Designing a minibinder against the integron cassette protein VCH-CASS1

A phenylalanine on one of the target's helices is the landmark of this site, with an aliphatic patch to one side and polar loops to the other. The target is a bacterial integron cassette protein with a VCH-CASS1 chain domain, possibly only that domain here, and the binder is a 69-residue helical minibinder. No affinity experiments back what follows: structures and outcomes alike are predictions.

Target: MPRSIADIGVLQQYIRGVLERAEHHAANVDEVLFALAGAVVWRKDDEHLEVMLRDGDMKNVLWVHVDGTRYAIAYDHVTQAIQVRRGSTHGPVLASFTNATPHRGIKAFFAGL

Starting binder: SEYFKDPENQEDLYEFLRMMKESIDEIVEESGNSEEMEKQREEPLEGFRELLEKYVPEELREEVRRILQ

Here is the predicted structure of the unmutated complex.
Amino acid sequence: MPRSIADIGVLQQYIRGVLERAEHHAANVDEVLFALAGAVVWRKDDEHLEVMLRDGDMKNVLWVHVDGTRYAIAYDHVTQAIQVRRGSTHGPVLASFTNATPHRGIKAFFAGL
Amino acid sequence: SEYFKDPENQEDLYEFLRMMKESIDEIVEESGNSEEMEKQREEPLEGFRELLEKYVPEELREEVRRILQ
Repeated sequence: MPRSIADIGVLQQYIRGVLERAEHHAANVDEVLFALAGAVVWRKDDEHLEVMLRDGDMKNVLWVHVDGTRYAIAYDHVTQAIQVRRGSTHGPVLASFTNATPHRGIKAFFAGL
Repeated sequence: SEYFKDPENQEDLYEFLRMMKESIDEIVEESGNSEEMEKQREEPLEGFRELLEKYVPEELREEVRRILQ
């Protein structure tokens, strides 16, 4: 079955949501988001990207499946970082990314998923 | 942002954009490269170009556009 690029629009909605809601708060992640976008497109399973945008809430969640395992990617306002959690928004934090995170570390993280 | 002032970070951004572009191209190729799929290729690329234009300094824009052609 051919893979689909239709779910990439879901990733773009997520990125817009984070950037639009965090005028001064996105400064820690506004560049690393684009590295994360590349890594997600690189490693994602087909047709499993999902996004939740909350009206009046700055918390946006992107769900990604990689090799059959589900991950939740969300901006955390306390740490001002993008966190990757296993399973859901209640799962253990596997990684935390900011603009200070070396991109090679981001690539290595996604390569190991 | 301070991130894009470091040339190493600029090259890392470009690497991830190339990886993304190659992944999209592979998906389109697997679908047979119809006229419809060529338009479908352009839609996500245009979306990323628009997003990056808001947040990438002007001096990096030409290279970003070249990568996402």

That phenylalanine is the target's F34, which starts out against the binder's second helix. Every swap is in the binder, and each candidate is compared with the parent sequence, meaning the best design so far.

1. The candidate combines D12Q, L51W and Y55Q. Binder D12 touches target H103 and forms a salt bridge with R104; binder L51 meets target Q12, R16 and F34; binder Y55 covers target L19 and F34. It ranks worse and is dropped, with no reliable placement on the target. Lost charge, crowding or reduced cover over F34 could each contribute.

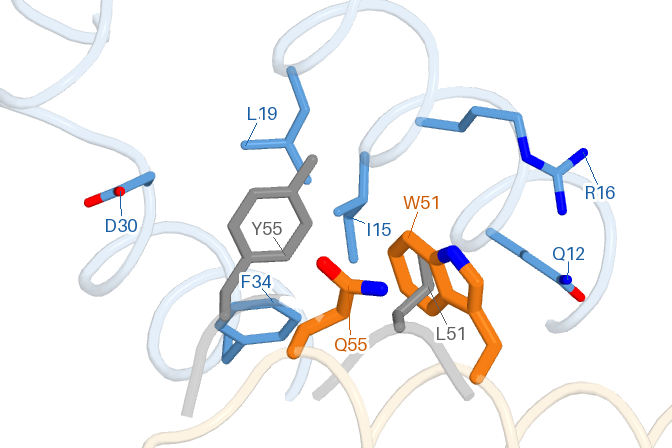
L51W and Y55Q near target Q12, R16, L19 and F34, with old side chains gray, new ones orange and target residues blue. The close-ups each come from a single predicted structure, whose polar contacts are dashed; the description keeps to bonds found in a majority of the models.

2. M19R, S23K and P44L come together. In the binder, M19 rests on target W42, S23 on target V41, and P44 on target I8, with a backbone hydrogen bond to target Q12. The set is computed to be strongly favorable and becomes the parent sequence. The pose shifts: binder L44 keeps that bond and touches target I5, I8 and Q12, while binder K23 meets target M1 and R19 grazes it. Binder Y3 gains target V32, A35 and a backbone hydrogen bond to E31, although binder E15 and F16 lose some contacts. Leucine plausibly suits the aliphatic patch and the helix better than proline, but no swap can take sole credit.

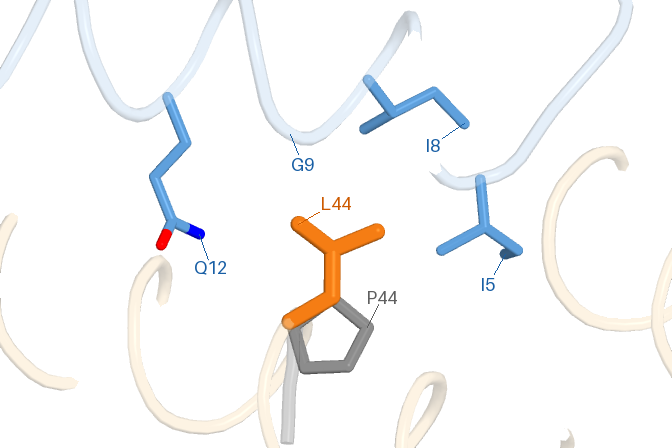
P44L beside target I5, I8, G9 and Q12, with the old binder superposed on the new pose.

3. F48L replaces a ring that lies against target I8 and Q12. This ranks much worse and is discarded. The leucine only brushes Q12, and binder I24 and L44 lose target I5, suggesting that the position needs more bulk to seat the binder.

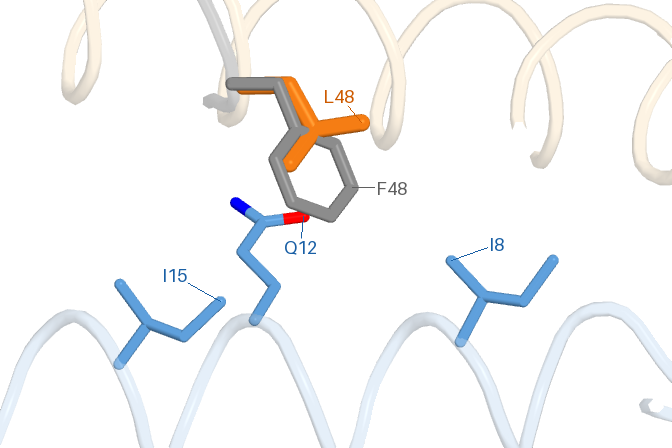
F48L with target I8, Q12 and I15.

4. F48W changes the same ring, again from its contacts with target I8 and Q12. The candidate ranks better and takes over as the parent sequence. Tryptophan retains both and reaches target L11, I15 and F34. The broad indole probably spans a hydrophobic surface that phenylalanine covers only partly and leucine hardly at all.

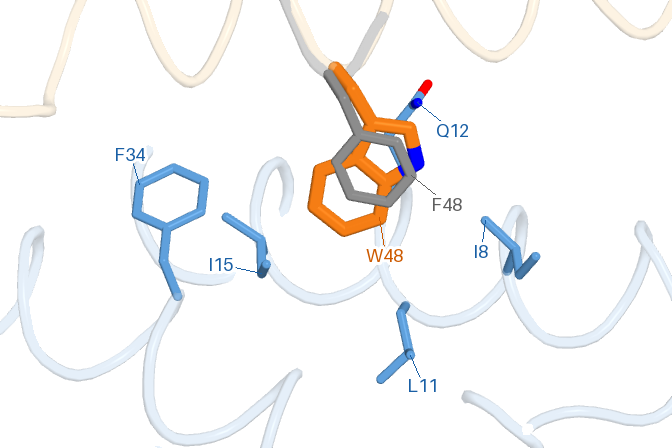
F48W among target I8, L11, Q12, I15 and F34.

5. Next are M37L, L44I and W48L. Binder M37 grazes target I5, binder L44 sits on target I5 and I8, and binder W48 spans the surface from target I8 to F34. The combination is computed to be very unfavorable and is rejected. No dependable pose emerges. Leucine at 48 is a suspect, given candidate 3, but the other swaps may contribute.

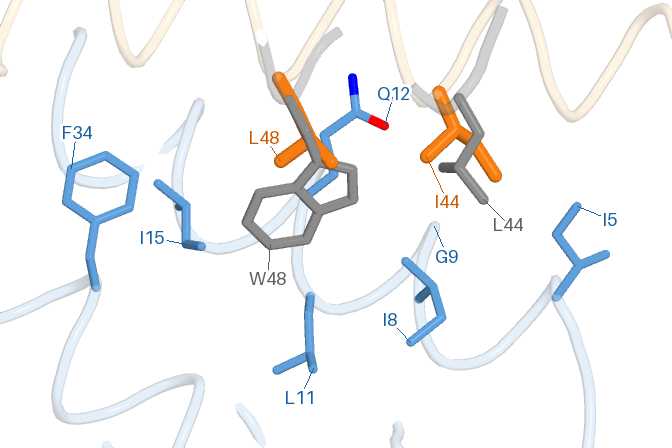
L44I and W48L near target I5, I8, L11, Q12, I15 and F34.

6. This candidate carries E2F, D12I and G47V. Binder E2 skims target E31, N99 and A100, binder D12 now pairs with target K107, and binder G47 skims target Q12 and R16. It ranks far worse, so the parent sequence stays. Binder F2 finds no stable partner, I12 touches target H103, and V47 touches target Q12. Losing the aspartate's charge may matter, although binder E15 picks up K107, and contacts with target V41, R16 and F34 also drop away.

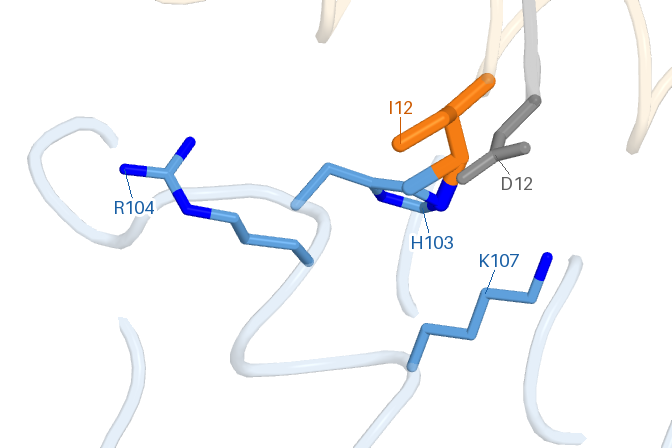
D12I beside target H103, R104 and K107.

7. L44F alters the leucine that contacts target I5 and I8 and hydrogen bonds through its backbone to Q12. The swap is computed to be strongly unfavorable and is not kept. Phenylalanine preserves the bond and I5 but trades I8 for target G9, and binder V56 loses target F34. The rigid ring likely fits this patch poorly, so extra bulk is not useful everywhere.

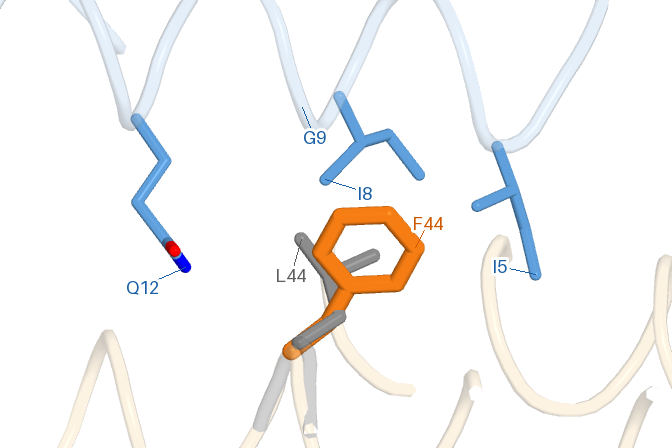
L44F with target I5, I8, G9 and Q12.

8. S1N changes the binder's first residue, which only brushes target E31. The ranking is essentially unchanged, and serine stays. Asparagine skims target N99 and A100 instead, as might be expected of a loose terminus that contributes little.

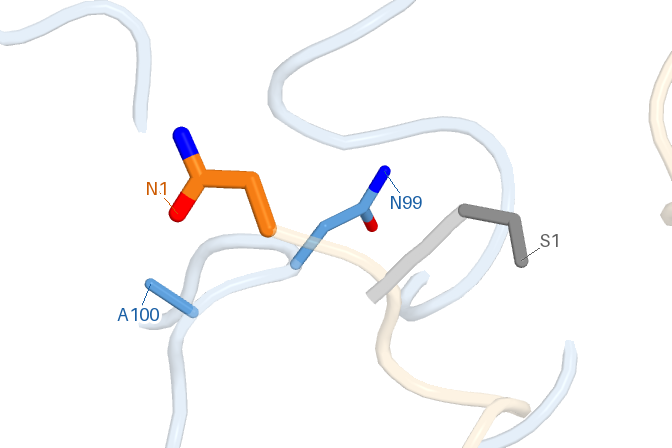
S1N near target N99 and A100, with the old binder superposed on the new pose.

9. Y3T, D12E and M20F are combined. Binder Y3 nestles among target E31, V32, A35, N99, T101 and I106, with backbone hydrogen bonds to E31 and N99. Binder D12 pairs with target K107, and binder M20 touches target I8. The candidate ranks much worse and is set aside. Binder E12 keeps the salt bridge and F20 adds target V41, but T3, while still hydrogen bonding, loses target V32, A35, T101 and I106. The missing ring is a plausible cause, though binder F16 also loses target A37 and V41.

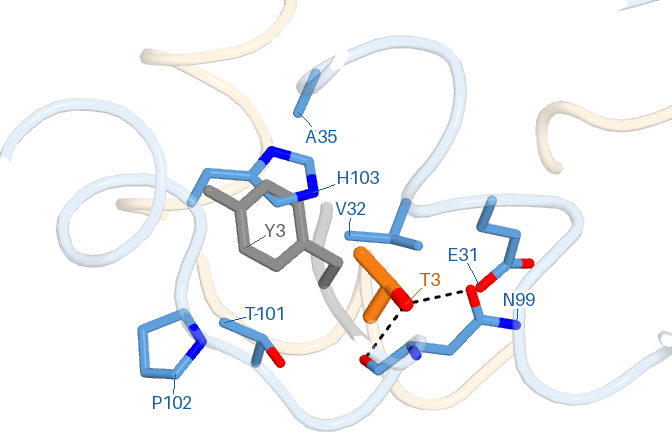
Y3T amid target E31, V32, A35, N99, T101 and H103.

10. Y3A alone trims the tyrosine lodged among target E31, V32, A35, N99, T101 and I106. It is computed to be unfavorable, and tyrosine remains. Alanine keeps E31, including the backbone hydrogen bond, and still touches N99, but reaches none of the others. This suggests that the side chain's packing matters beyond what the backbone provides.

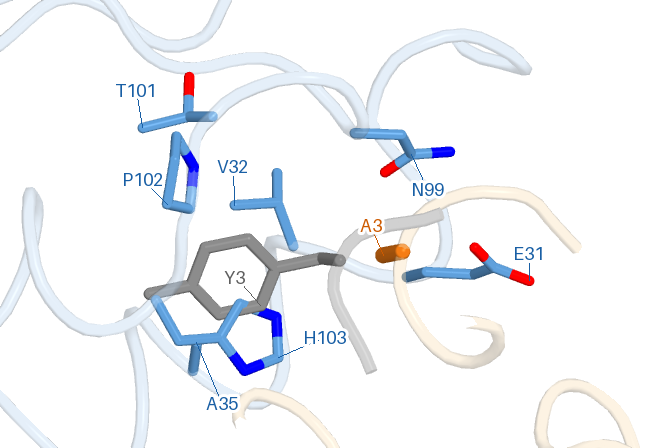
Y3A amid target E31, V32, A35, N99, T101 and H103.

11. D12S replaces the aspartate paired with target K107. The result ranks worse and is not carried forward. Serine touches target H103 without a salt bridge, and binder Y3 and F4 lose their backbone hydrogen bonds to target E31. A new pairing of binder E50 with target R16 apparently cannot compensate. The acid may help hold the binder's N-terminal end in place.

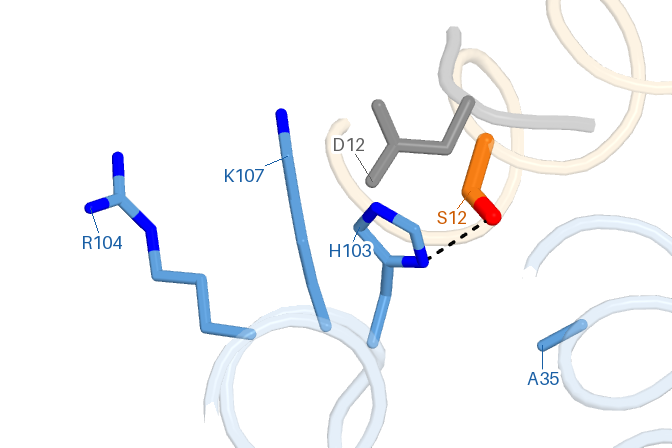
D12S near target A35, H103, R104 and K107.

12. D6S, W48L and L52S go in together. Binder D6 grazes target H103, binder W48 covers target I8, L11, Q12, I15 and F34, and binder L52 also leans on F34. Computed to be highly unfavorable, the set is dropped. The binder cannot be placed with any certainty, perhaps because too much hydrophobic surface is removed around F34.

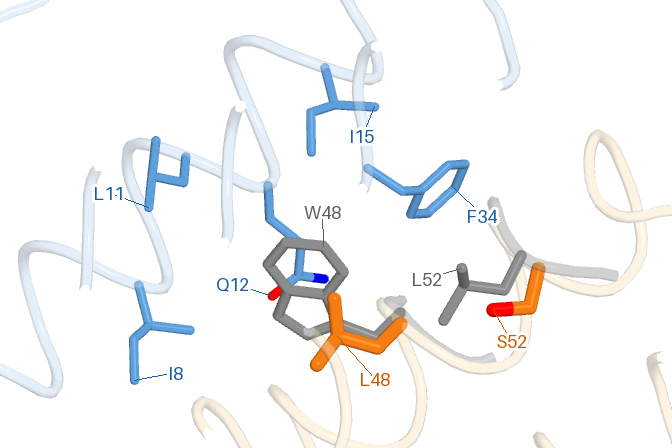
W48L and L52S beside target I8, L11, Q12, I15 and F34.

13. Here the swaps are Y3L, F16R and Y55W. Binder Y3 occupies its niche by target V32 and A35, binder F16 lies on target A37, G38 and V41, and binder Y55 meets target L19, D30 and F34. This ranks far worse and is rejected. Binder L3 holds only target E31 and N99, while the new arginine keeps only G38 and brings a positive charge near target K107. Binder W55 adds target A26. Lost packing and repulsion may both hurt, and the tryptophan cannot be judged separately.

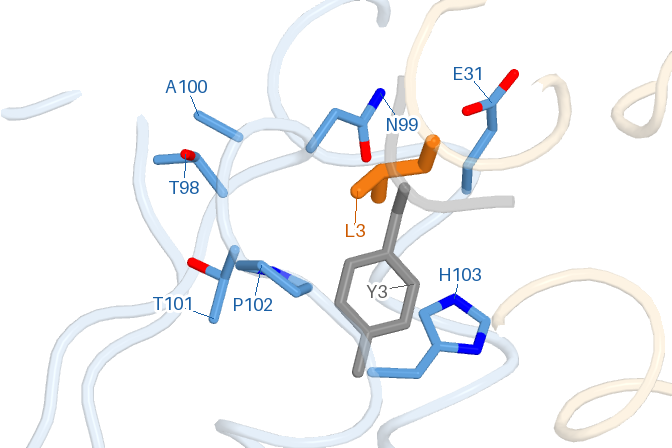
Y3L by target E31, N99, T101 and H103.

14. F16V replaces the ring over target A37, G38 and V41. The swap is computed to be unfavorable, so phenylalanine stays. Valine touches only G38, and binder Y3 and F4 lose their backbone hydrogen bonds to target E31. Glycine and alanine leave a shallow hollow on a helix, which valine is probably too short to cover.

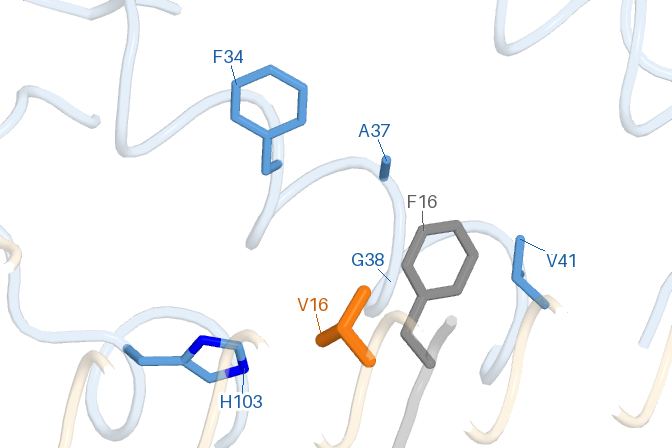
F16V facing target F34, A37, G38 and V41.

15. The candidate has K23W, I27A and L52F. Binder K23 touches target M1, I27 touches target S4 and I5, and L52 touches target F34. It ranks about level, and the parent sequence is retained. Binder W23 reaches target R3, I8 and V41, A27 keeps only I5, and F52 stays on F34. These positions may be tolerant, or gains and losses may cancel.

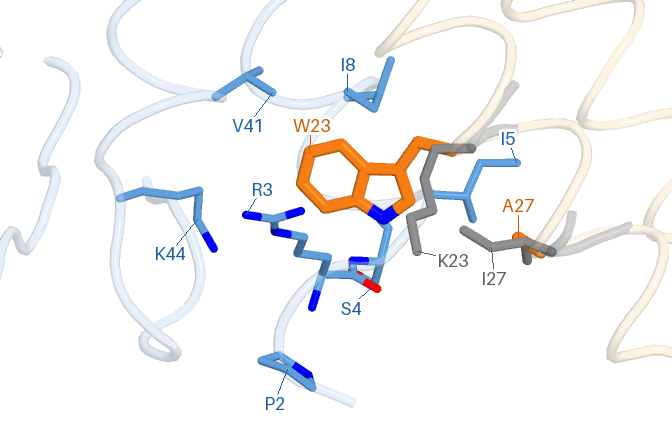
K23W and I27A near target R3, S4, I5, I8 and V41.

16. S1Q and E2F change residues that skim the target around E31, and M20L changes one resting on target I8. The computed effect is neutral, and the swaps are not adopted. Binder Q1 and F2 remain marginal near target N99, while L20 keeps I8. Leucine seems an adequate substitute for methionine, and E2F looks unlikely to explain candidate 6 by itself.

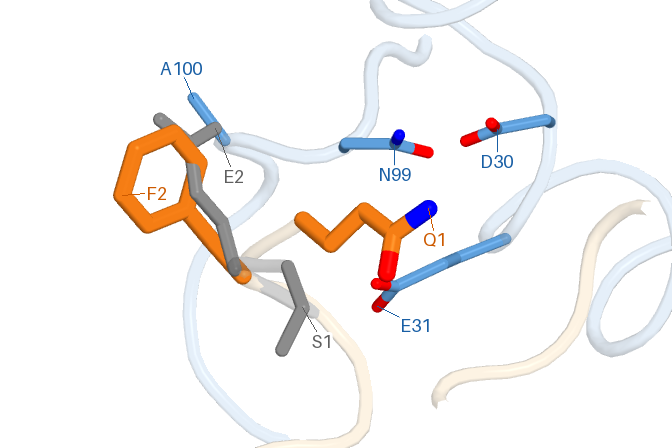
E2F and S1Q near target D30, E31, N99 and A100.

The best design is candidate 4, carrying M19R, S23K, P44L and F48W. It ranks far better than the start, with a confidently predicted interface.

Final binder: SEYFKDPENQEDLYEFLRRMKEKIDEIVEESGNSEEMEKQREELLEGWRELLEKYVPEELREEVRRILQ

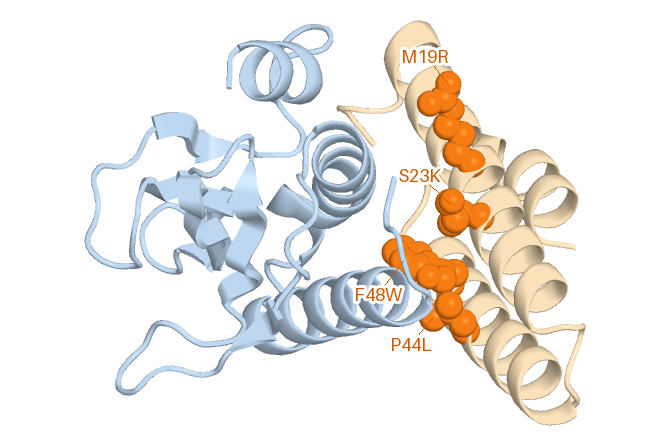
The final complex, with the target pale blue, the binder pale orange and side chains that differ from the start as orange spheres.

For this target, the predictions favor a large aromatic at binder position 48, with tryptophan best among those tried, spanning target I8, L11, Q12, I15 and F34. They favor leucine over phenylalanine at 44 against target I5 and I8, tyrosine at 3 in the niche by target V32 and A35, phenylalanine at 16 over target G38, and aspartate at 12 near target K107. Binder L51, L52 and Y55 complete the modelled cover of F34, though none is tested alone. Positions 1 and 2 appear forgiving. The predictions argue against shrinking the aromatics at 3, 16 and 48, placing a ring at 44 or removing the charge at 12, and more tentatively against a positive charge at 16.